# Designing a minibinder for the exposed strands of a FecR domain

An exposed β-strand poses a particular chemical problem. Its backbone amides and carbonyls can hydrogen-bond with water, so a binder has to replace that water with a well-aligned strand of its own, while fitting its side chains among greasy and charged neighbors. Here the strands belong to a FecR protein domain-containing protein from Roseobacteraceae.

The target sequence, which may be one domain of the protein: MSLKQAIAIVVMTTMPSVVTAQAVGEALDVEQTATITRDGQENALQQGQSINLGDVIRTGSSGQVQLRFRDETKIAIGSSSELVIETILFDSSDTASNFTVNAVQGAFRFFSGNSDKSAYAIRTPNATMGIRGTVFDFTVSP

The starting design, a 64-residue minibinder: DDDDITVTISRKKEGDKYTASAKLTINGTKISVTLYSDDPDDDDYIYVEPPDVEIRIPINPKNQ

Structure prediction before any mutation:
Amino acid sequence: MSLKQAIAIVVMTTMPSVVTAQAVGEALDVEQTATITRDGQENALQQGQSINLGDVIRTGSSGQVQLRFRDETKIAIGSSSELVIETILFDSSDTASNFTVNAVQGAFRFFSGNSDKSAYAIRTPNATMGIRGTVFDFTVSP
Amino acid sequence: DDDDITVTISRKKEGDKYTASAKLTINGTKISVTLYSDDPDDDDYIYVEPPDVEIRIPINPKNQ
Repeated sequence: MSLKQAIAIVVMTTMPSVVTAQAVGEALDVEQTATITRDGQENALQQGQSINLGDVIRTGSSGQVQLRFRDETKIAIGSSSELVIETILFDSSDTASNFTVNAVQGAFRFFSGNSDKSAYAIRTPNATMGIRGTVFDFTVSP
Repeated sequence: DDDDITVTISRKKEGDKYTASAKLTINGTKISVTLYSDDPDDDDYIYVEPPDVEIRIPINPKNQ
């Protein structure tokens, strides 16, 4: 009778580890039509929705989106635009060592947040932009 | 053609606000970028790297 069932407790220590979603930002304001493509599925983007690496944000002819990231960077996305959240690597509370987005087309306003200015890169179909500033506007028309 | 690159640079001062803008055409793709600053001695700049070229446009032209 000394084999007391401590064994059952060991079996229950296999709790699944929930890896938190790689949320790098959120959608502050959304005016439709605006969509998010994640894992190959395209859905309407919702206000307050978490933004993850790899997400593709698209706006129609009347759509507008404002995103806010963990480093307080904001990106305003105008109509008829496409933006890919490529790489954002946070190296401390609320700062990124690499903040790379792909602006496929459209109109954007970028408000740098708390990260080093050198961390920001904007890729386009034919060029990569590095912008060492606080606020800038850009358009890409393929 | 991959070698069709044009660049137009402009700067503007309105009161204490400074802007530096670049309009680029790279193989038919048009890119426009505008940087804003309130300090003309800022080290802020735009740089753009088409595949074969690096273009740097500082807010202060003396920092080129």

All residues numbered above 100 here are the target's, and the rest are the binder's. Initially, binder strand 3 pairs with the target from Val135 to Ser141, and strand 4 from Thr128 to Arg132. Each mutant is made from the best design so far, called the reference, and compared with it. All structures and outcomes are computed, and none has been confirmed by experiment.

Mutant 1. The edits are p.Lys30Arg, p.Leu35Met and p.Ile46Arg. Lys30 pairs its backbone with Ser141, Leu35 rests on Phe136, and Ile46 grazes Gly130. The mutant comes out behind in the prediction and is dropped. No reliable binding arrangement emerges. One possibility is that Arg46 brings a charge too near hydrophobic target residues, though no edit is isolated.

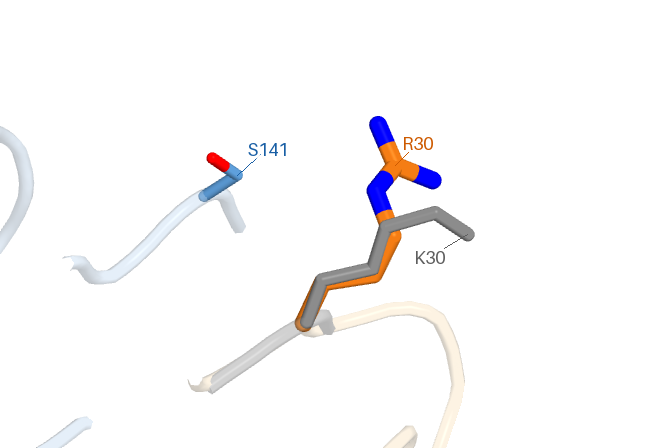
The p.Lys30Arg edit beside target Ser141, with the old side chain gray, the new one orange and the target blue. Here and below, any dashes link polar atoms that lie close in one sampled model; a bond that most other predictions lack is treated as absent in the text.

Mutant 2. In strand 3, p.Val33Leu changes a residue lying against Phe138, and p.Thr34His one that pairs with the Asp137 backbone. Predicted binding is about the same, so the reference stays. Leu33 additionally reaches Met129 and Phe136, and His34 leans on Asp137, but Tyr36 loses its hold on Val135. The gains and losses may cancel.

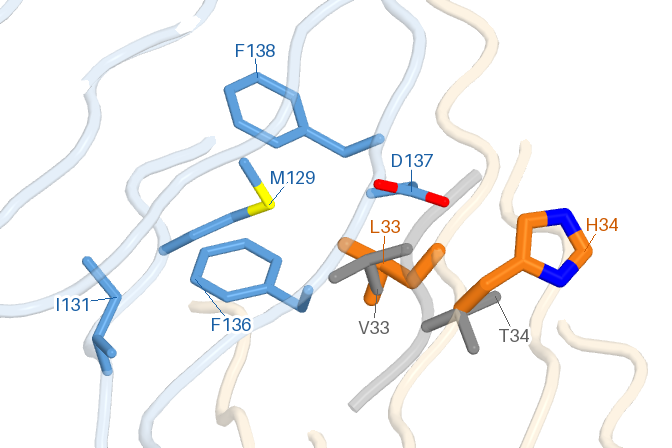
The p.Val33Leu and p.Thr34His edits with target Met129, Phe136, Asp137 and Phe138.

Mutant 3. Here p.Tyr36Phe accompanies p.Val48Glu. Tyr36 contacts and hydrogen-bonds to Val135 and Asp137, while Val48, in strand 4, sits against Met129. The calculation strongly disfavors the pair, which is discarded. The binder cannot be placed with confidence. A carboxylate beside methionine could be costly, as could removing the tyrosine hydroxyl.

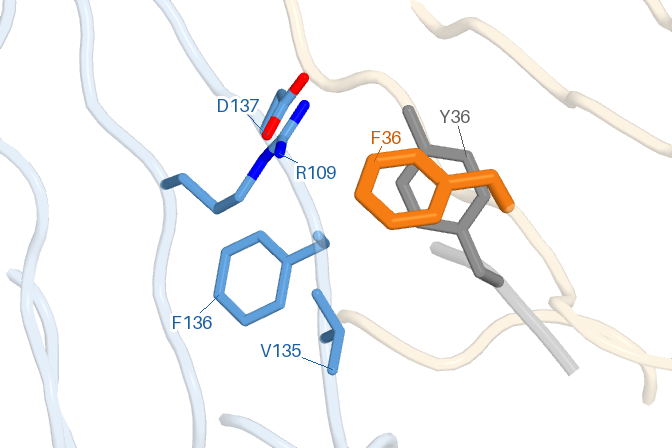
The p.Tyr36Phe edit with target Arg109, Val135, Phe136 and Asp137.

Mutant 4. This mutant combines p.Lys30Tyr, opposite Ser141, with p.Asp44Gly, in a loop where the aspartate forms a salt bridge with Lys117 and touches Arg132 and Gly133. The predicted effect is roughly neutral, and the reference stands. Tyr30 keeps the backbone pairing, but the binder shifts, losing contacts that include the Tyr45 backbone bond to Arg132. Asp42 takes over the bridge to Lys117, which may help compensate.

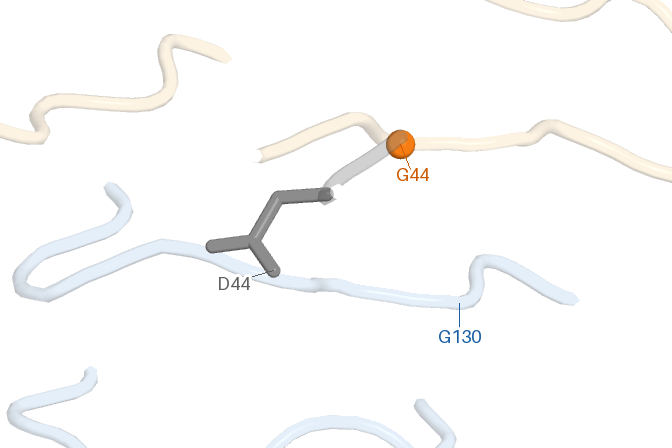
The p.Asp44Gly edit near target Gly130, with the old binder laid onto the new pose.

Mutant 5. The edits are p.Asn27Leu, p.Ile46Val and p.Tyr47Asp. Loop residue Asn27 has no lasting target contact, Ile46 only brushes Gly130, and Tyr47 pairs with Gly130 and lies against Arg132. Together they are predicted to improve binding, and this becomes the reference. Leu27 meets Asn126 and hydrogen-bonds to it through the backbone, Val46 settles against Met129 and Phe136, and Asp47 keeps the strand pairing. The new packing, and perhaps an acid near Arg132, may outweigh contacts lost at Val135 and Phe138.

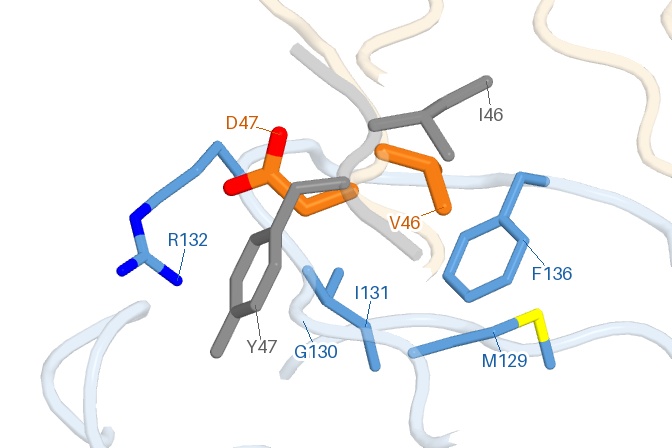
The p.Tyr47Asp and p.Ile46Val edits with target Met129, Gly130, Arg132 and Phe136.

Mutant 6. In strand 2, p.Ser21Thr alters a residue with no regular target partner, while p.Pro50Gly removes a strand 4 ring that rests on Ala127. The mutant comes out ahead in the prediction, and both edits carry forward. Neither new residue touches the target much, but Ile31 now reaches Met129 and Tyr36 returns to Val135. Removing the rigid proline may let the strands settle more closely.

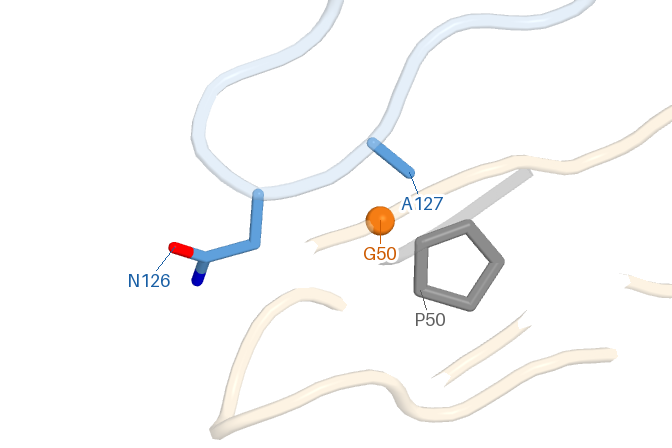
The p.Pro50Gly edit beside target Asn126 and Ala127.

Mutant 7. The edits p.Ser32Arg and p.Val33Ala change neighbors in strand 3, where Ser32 pairs with Thr139 and Val33 contacts Phe138. The predicted effect is negative, and neither is kept. Arg32 preserves the backbone pairing, while Ala33 touches Phe136 instead of Phe138. Lost hydrophobic bulk, with nothing nearby growing to replace it, may be responsible, but the arginine could also contribute.

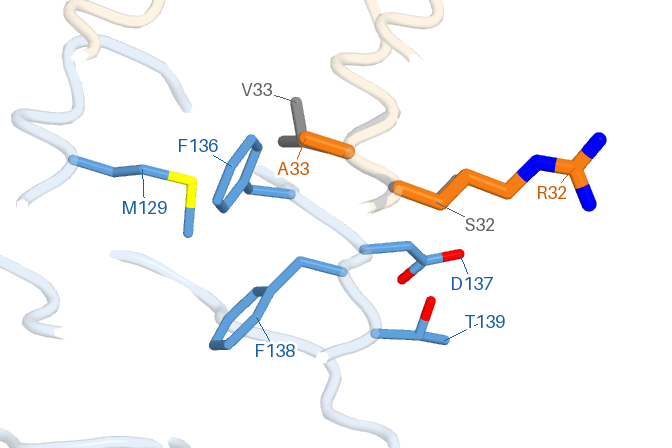
The p.Val33Ala and p.Ser32Arg edits with target Phe136, Phe138 and Thr139.

Mutant 8. Aromatic rings give way to charges in p.Tyr36Lys and p.Tyr45Asp. Tyr36 contacts Val135 and Asp137, and Tyr45 both lies against and hydrogen-bonds to Arg132. The calculation finds little difference, leaving the reference in place. Lys36 only skims Val135, whereas Asp45 keeps the backbone bond and forms a salt bridge with Arg132. That attraction may offset the lost ring contacts.

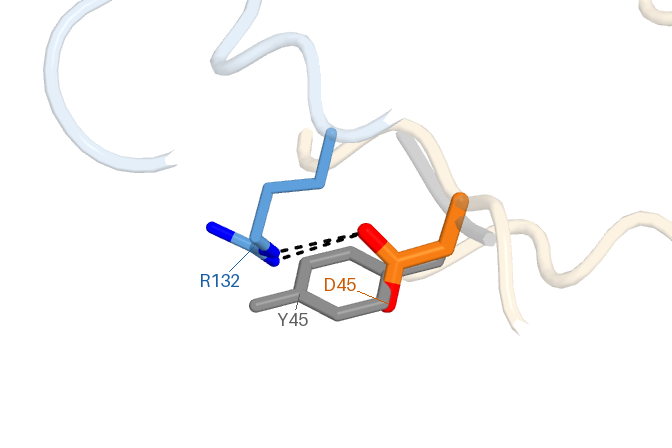
The p.Tyr45Asp edit beside target Arg132.

Mutant 9. With p.Asp44Ala and p.Tyr45Phe, the binder gives up the acid that bridges to Lys117 and a hydroxyl beside Arg132. It comes out about level in the prediction and is not adopted. Ala44 makes little contact, but Phe45 retains the packing and backbone bond with Arg132. The deleted polar groups appear dispensable, perhaps because water competes for them.

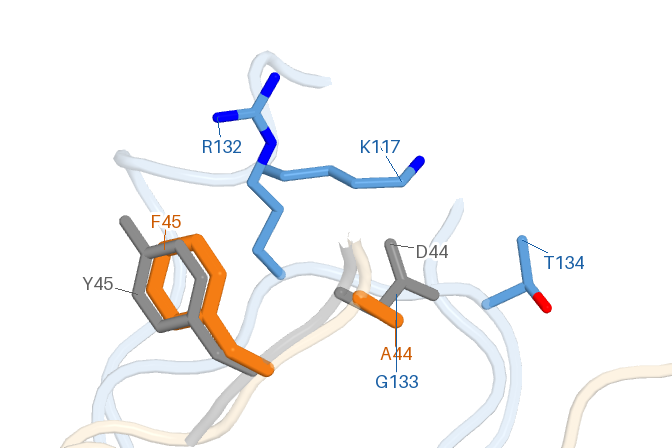
The p.Tyr45Phe and p.Asp44Ala edits with target Lys117, Arg132 and Gly133.

Mutant 10. Strand 3 receives p.Val33Tyr, p.Leu35Phe and p.Tyr36Phe. Val33 touches Phe138, Leu35 grazes Val135 and Phe136, and Tyr36 contacts Val135 and hydrogen-bonds to Asp137. The set is predicted to impair binding severely and is dropped. Tyr33 reaches Met129 and Phe138, and Phe35 meets Phe136, but Phe36 loses the hydrogen bond and most of its contact. That loss, or crowding by the larger rings, could explain the result.

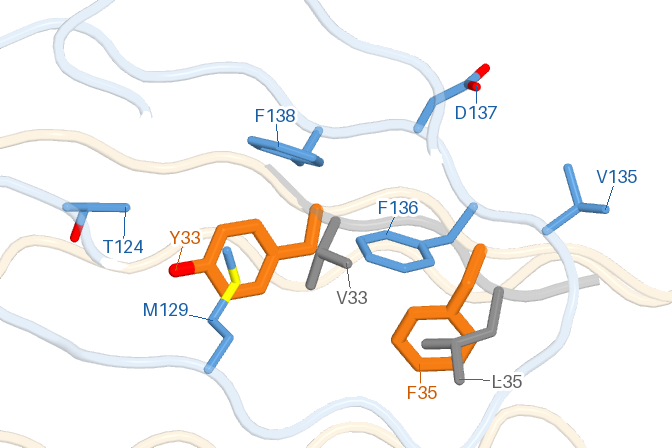
The p.Val33Tyr and p.Leu35Phe edits with target Met129, Phe136 and Phe138.

Mutant 11. The edits are p.Ile26Ser, p.Val33Lys and p.Tyr45Glu, at residues that contact Asn126, Phe138 and Arg132, respectively. The mutant falls far behind in the prediction and is set aside. It yields no dependable model of the complex. Since an acid at position 45 is tolerated in mutant 8, likelier causes are a lysine among hydrophobic residues or a strand 2 weakened by losing isoleucine.

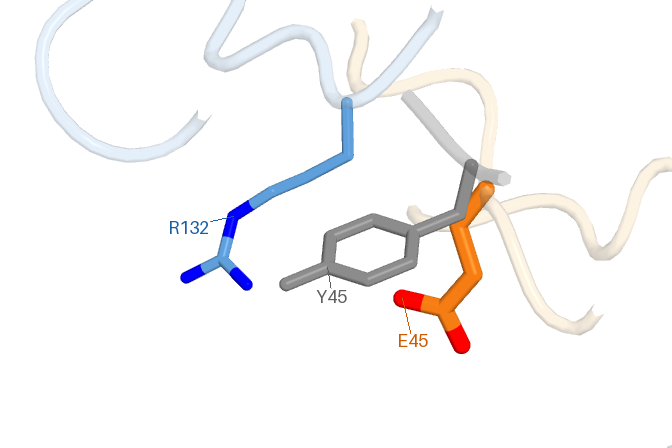
The p.Tyr45Glu edit beside target Arg132, with the mutant laid onto the reference pose.

Mutant 12. Here p.Asp3Ser changes a loop residue without persistent target contact, and p.Val33Gly removes the side chain resting on Phe138. The pair is predicted to diminish binding, so the reference holds. Ser3 finds no partner, and Gly33 hardly reaches the target, although Tyr36 regains a backbone bond to Val135. Unfilled space at position 33 is a plausible cost.

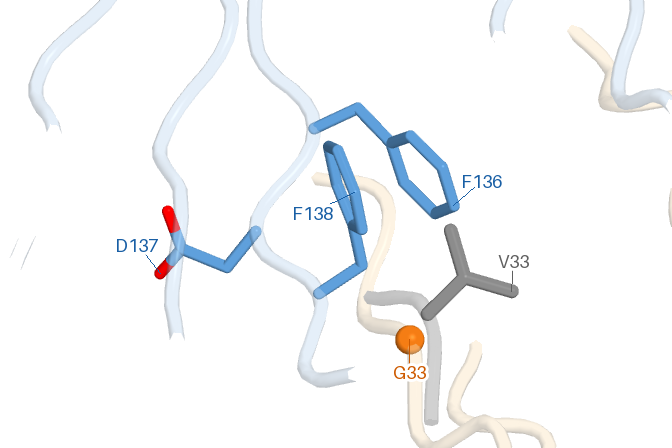
The p.Val33Gly edit with target Phe136, Asp137 and Phe138.

Mutant 13. The edits p.Asp47Tyr and p.Gly50Pro restore starting residues in strand 4, where Asp47 pairs with Gly130 and Gly50 brushes Asn126 and Ala127. The calculation disfavors this return, and it is not kept. Tyr47 and Pro50 recover their old contacts, but Ile31 and Val46 both leave Met129, and Tyr36 leaves Val135. Packing across the wider interface seems to matter more than these local gains.

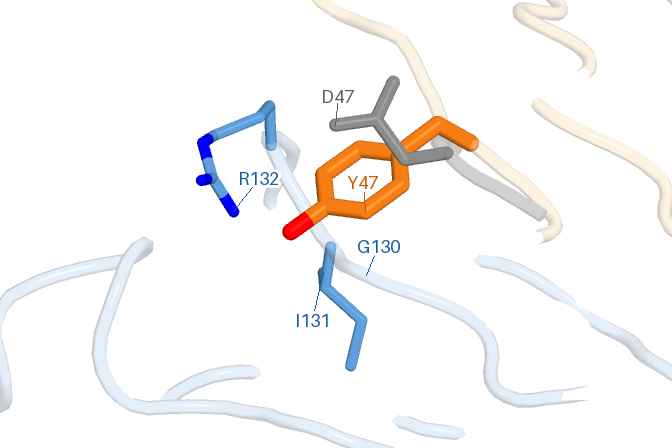
The p.Asp47Tyr edit with target Gly130, Ile131 and Arg132.

Mutant 14. Also in strand 4, p.Tyr45Met and p.Glu49Pro replace residues whose backbones pair with Arg132 and Thr128, respectively. The predicted effect is strongly negative, and the reference stays. The binder's placement becomes uncertain. Proline lacks an amide hydrogen and fits poorly in a paired strand, making it the likelier cause, though the methionine is not tested separately.

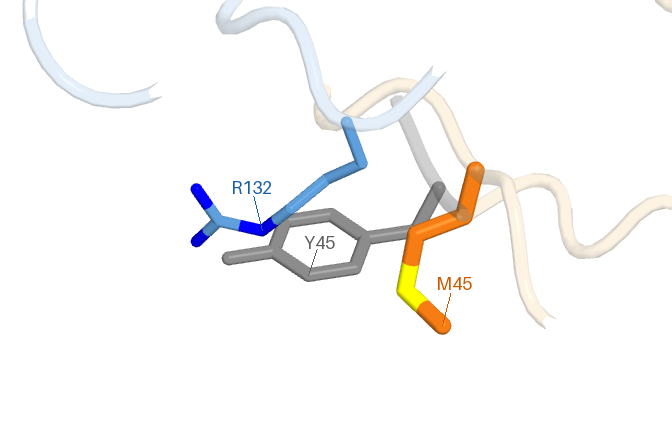
The p.Tyr45Met edit beside target Arg132.

Mutant 15. The edits p.Asp44Arg and p.Asp47Ser replace the acid bridging to Lys117 and the one paired with Gly130. They are predicted to diminish binding sharply and are discarded. No convincing complex is found. Glycine and alanine are tolerated at position 44, so the trouble may be repulsion between Arg44 and the target's Lys117 and Arg132, compounded by losing the charge of Asp47.

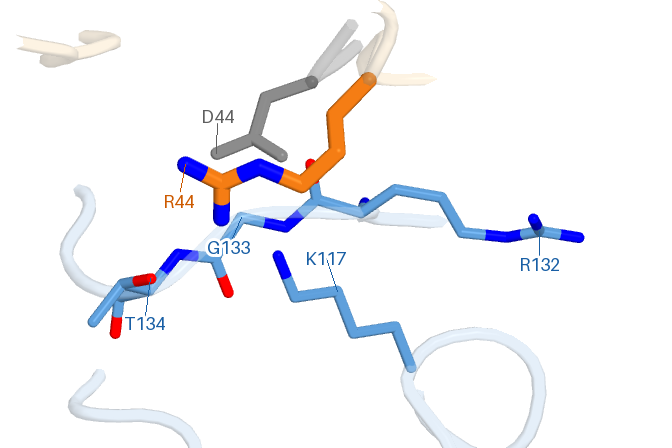
The p.Asp44Arg edit near target Lys117 and Arg132, with the mutant laid onto the reference pose.

Mutant 16. This mutant joins p.Val33Gly with p.Val46Ile, replacing valines that contact Phe138 and Met129, respectively. The combination is predicted to boost binding and becomes the reference. Gly33 makes only glancing contact, but Ile46 fits against Ile131 and Phe136, Leu35 reaches Arg132 and Gly133, and Tyr36 trades its Asp137 hydrogen bond for a backbone bond to Thr134. Given mutant 12, the glycine's effect seems to depend on its surroundings: it may leave room for the strands to repack around the larger isoleucine.

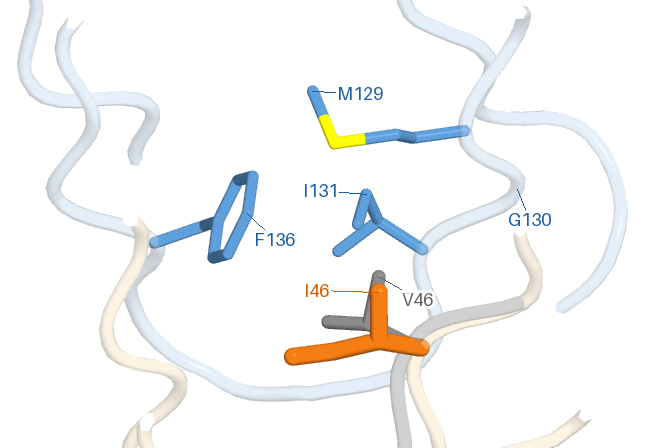
The p.Val46Ile edit with target Met129, Gly130, Ile131 and Phe136.

Mutant 17. The edits are p.Lys23Asp, at a strand 2 position with no consistent target contact, and p.Glu49Thr, opposite Thr128. Predicted binding is essentially unchanged, and neither is adopted. Asp23 remains unengaged and Thr49 keeps the backbone pairing, suggesting that position 49 contributes mainly through its backbone.

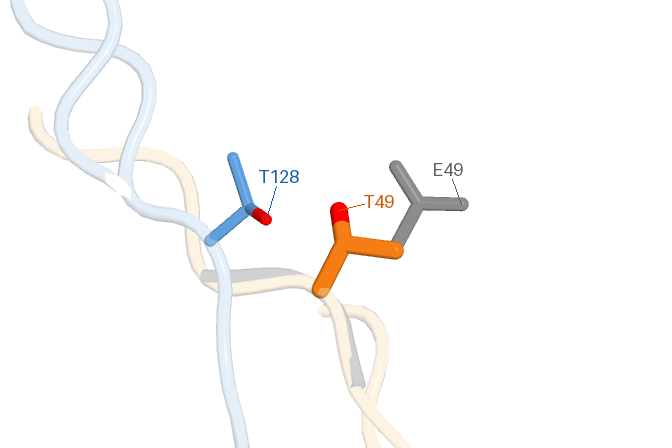
The p.Glu49Thr edit beside target Thr128.

Mutant 18. Strand 3 receives p.Ile31Leu and p.Tyr36Arg. Ile31 lies against Thr124 and Met129, while Tyr36 pairs with Thr134 and Val135 and touches Asp137. The calculation strongly disfavors the mutant, and it is dropped. Leu31 exchanges Met129 for Val140, and Leu27 loses its bond to Asn126. Arg36 forms a salt bridge with Asp137, but loses the Thr134 pairing and approaches the positive Arg109. Repulsion and altered packing may both contribute, although the shorter lysine is tolerated at position 36 in mutant 8.

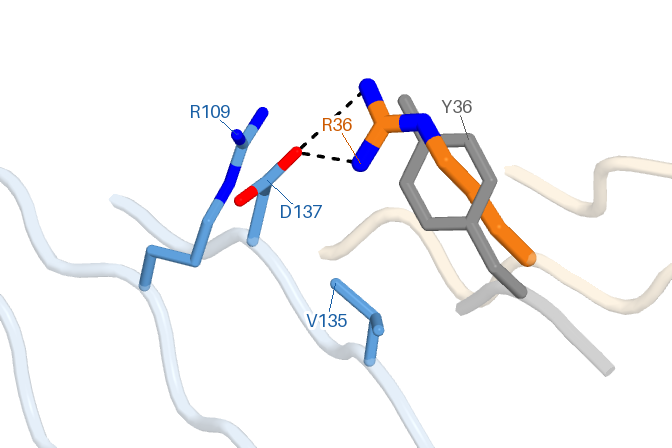
The p.Tyr36Arg edit with target Arg109, Val135 and Asp137.

The best design overall is mutant 16: DDDDITVTISRKKEGDKYTATAKLTILGTKISGTLYSDDPDDDDYIDVEGPDVEIRIPINPKNQ

It carries p.Ser21Thr, p.Asn27Leu, p.Val33Gly, p.Tyr47Asp and p.Pro50Gly, with position 46 back to isoleucine. It comes out far ahead of the start in the prediction, with a confidently modelled interface.

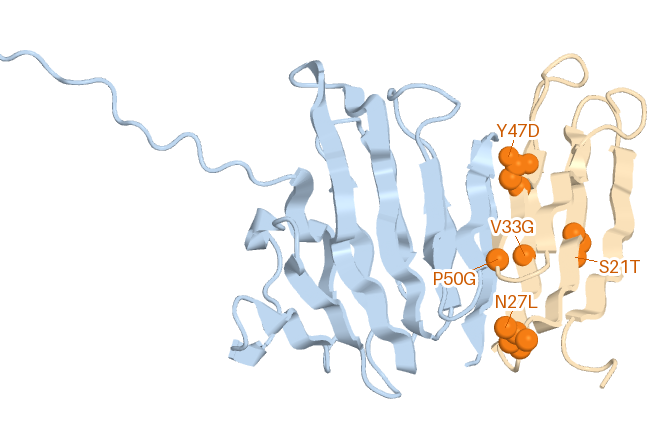
The whole final complex, with the target pale blue, the binder pale orange and side chains that differ from the start as orange spheres.

For this target, the predictions favor a binder built on backbone pairing, through positions 30, 32, 34 and 36 in strand 3 and positions 45, 47 and 49 in strand 4. They favor aliphatic side chains alongside that pairing: Ile26 and Leu27 at Asn126, Ile31 at Met129, and Leu35 and Ile46 at Phe136. Glycine at 33 is favored only together with Ile46. Tyrosine is the best-supported choice at 36, and Asp47 with Gly50 is preferred to tyrosine with proline. Position 44 accepts an acid or a small neutral residue, and 45 an aromatic ring or aspartate.

The features to avoid are inferred from combined edits. The predictions disfavor designs with charges at the hydrophobic positions 33, 46 and 48, arginine at 36 or 44 near the target's own positive residues, several bulky rings along strand 3, or proline at 49 or 50.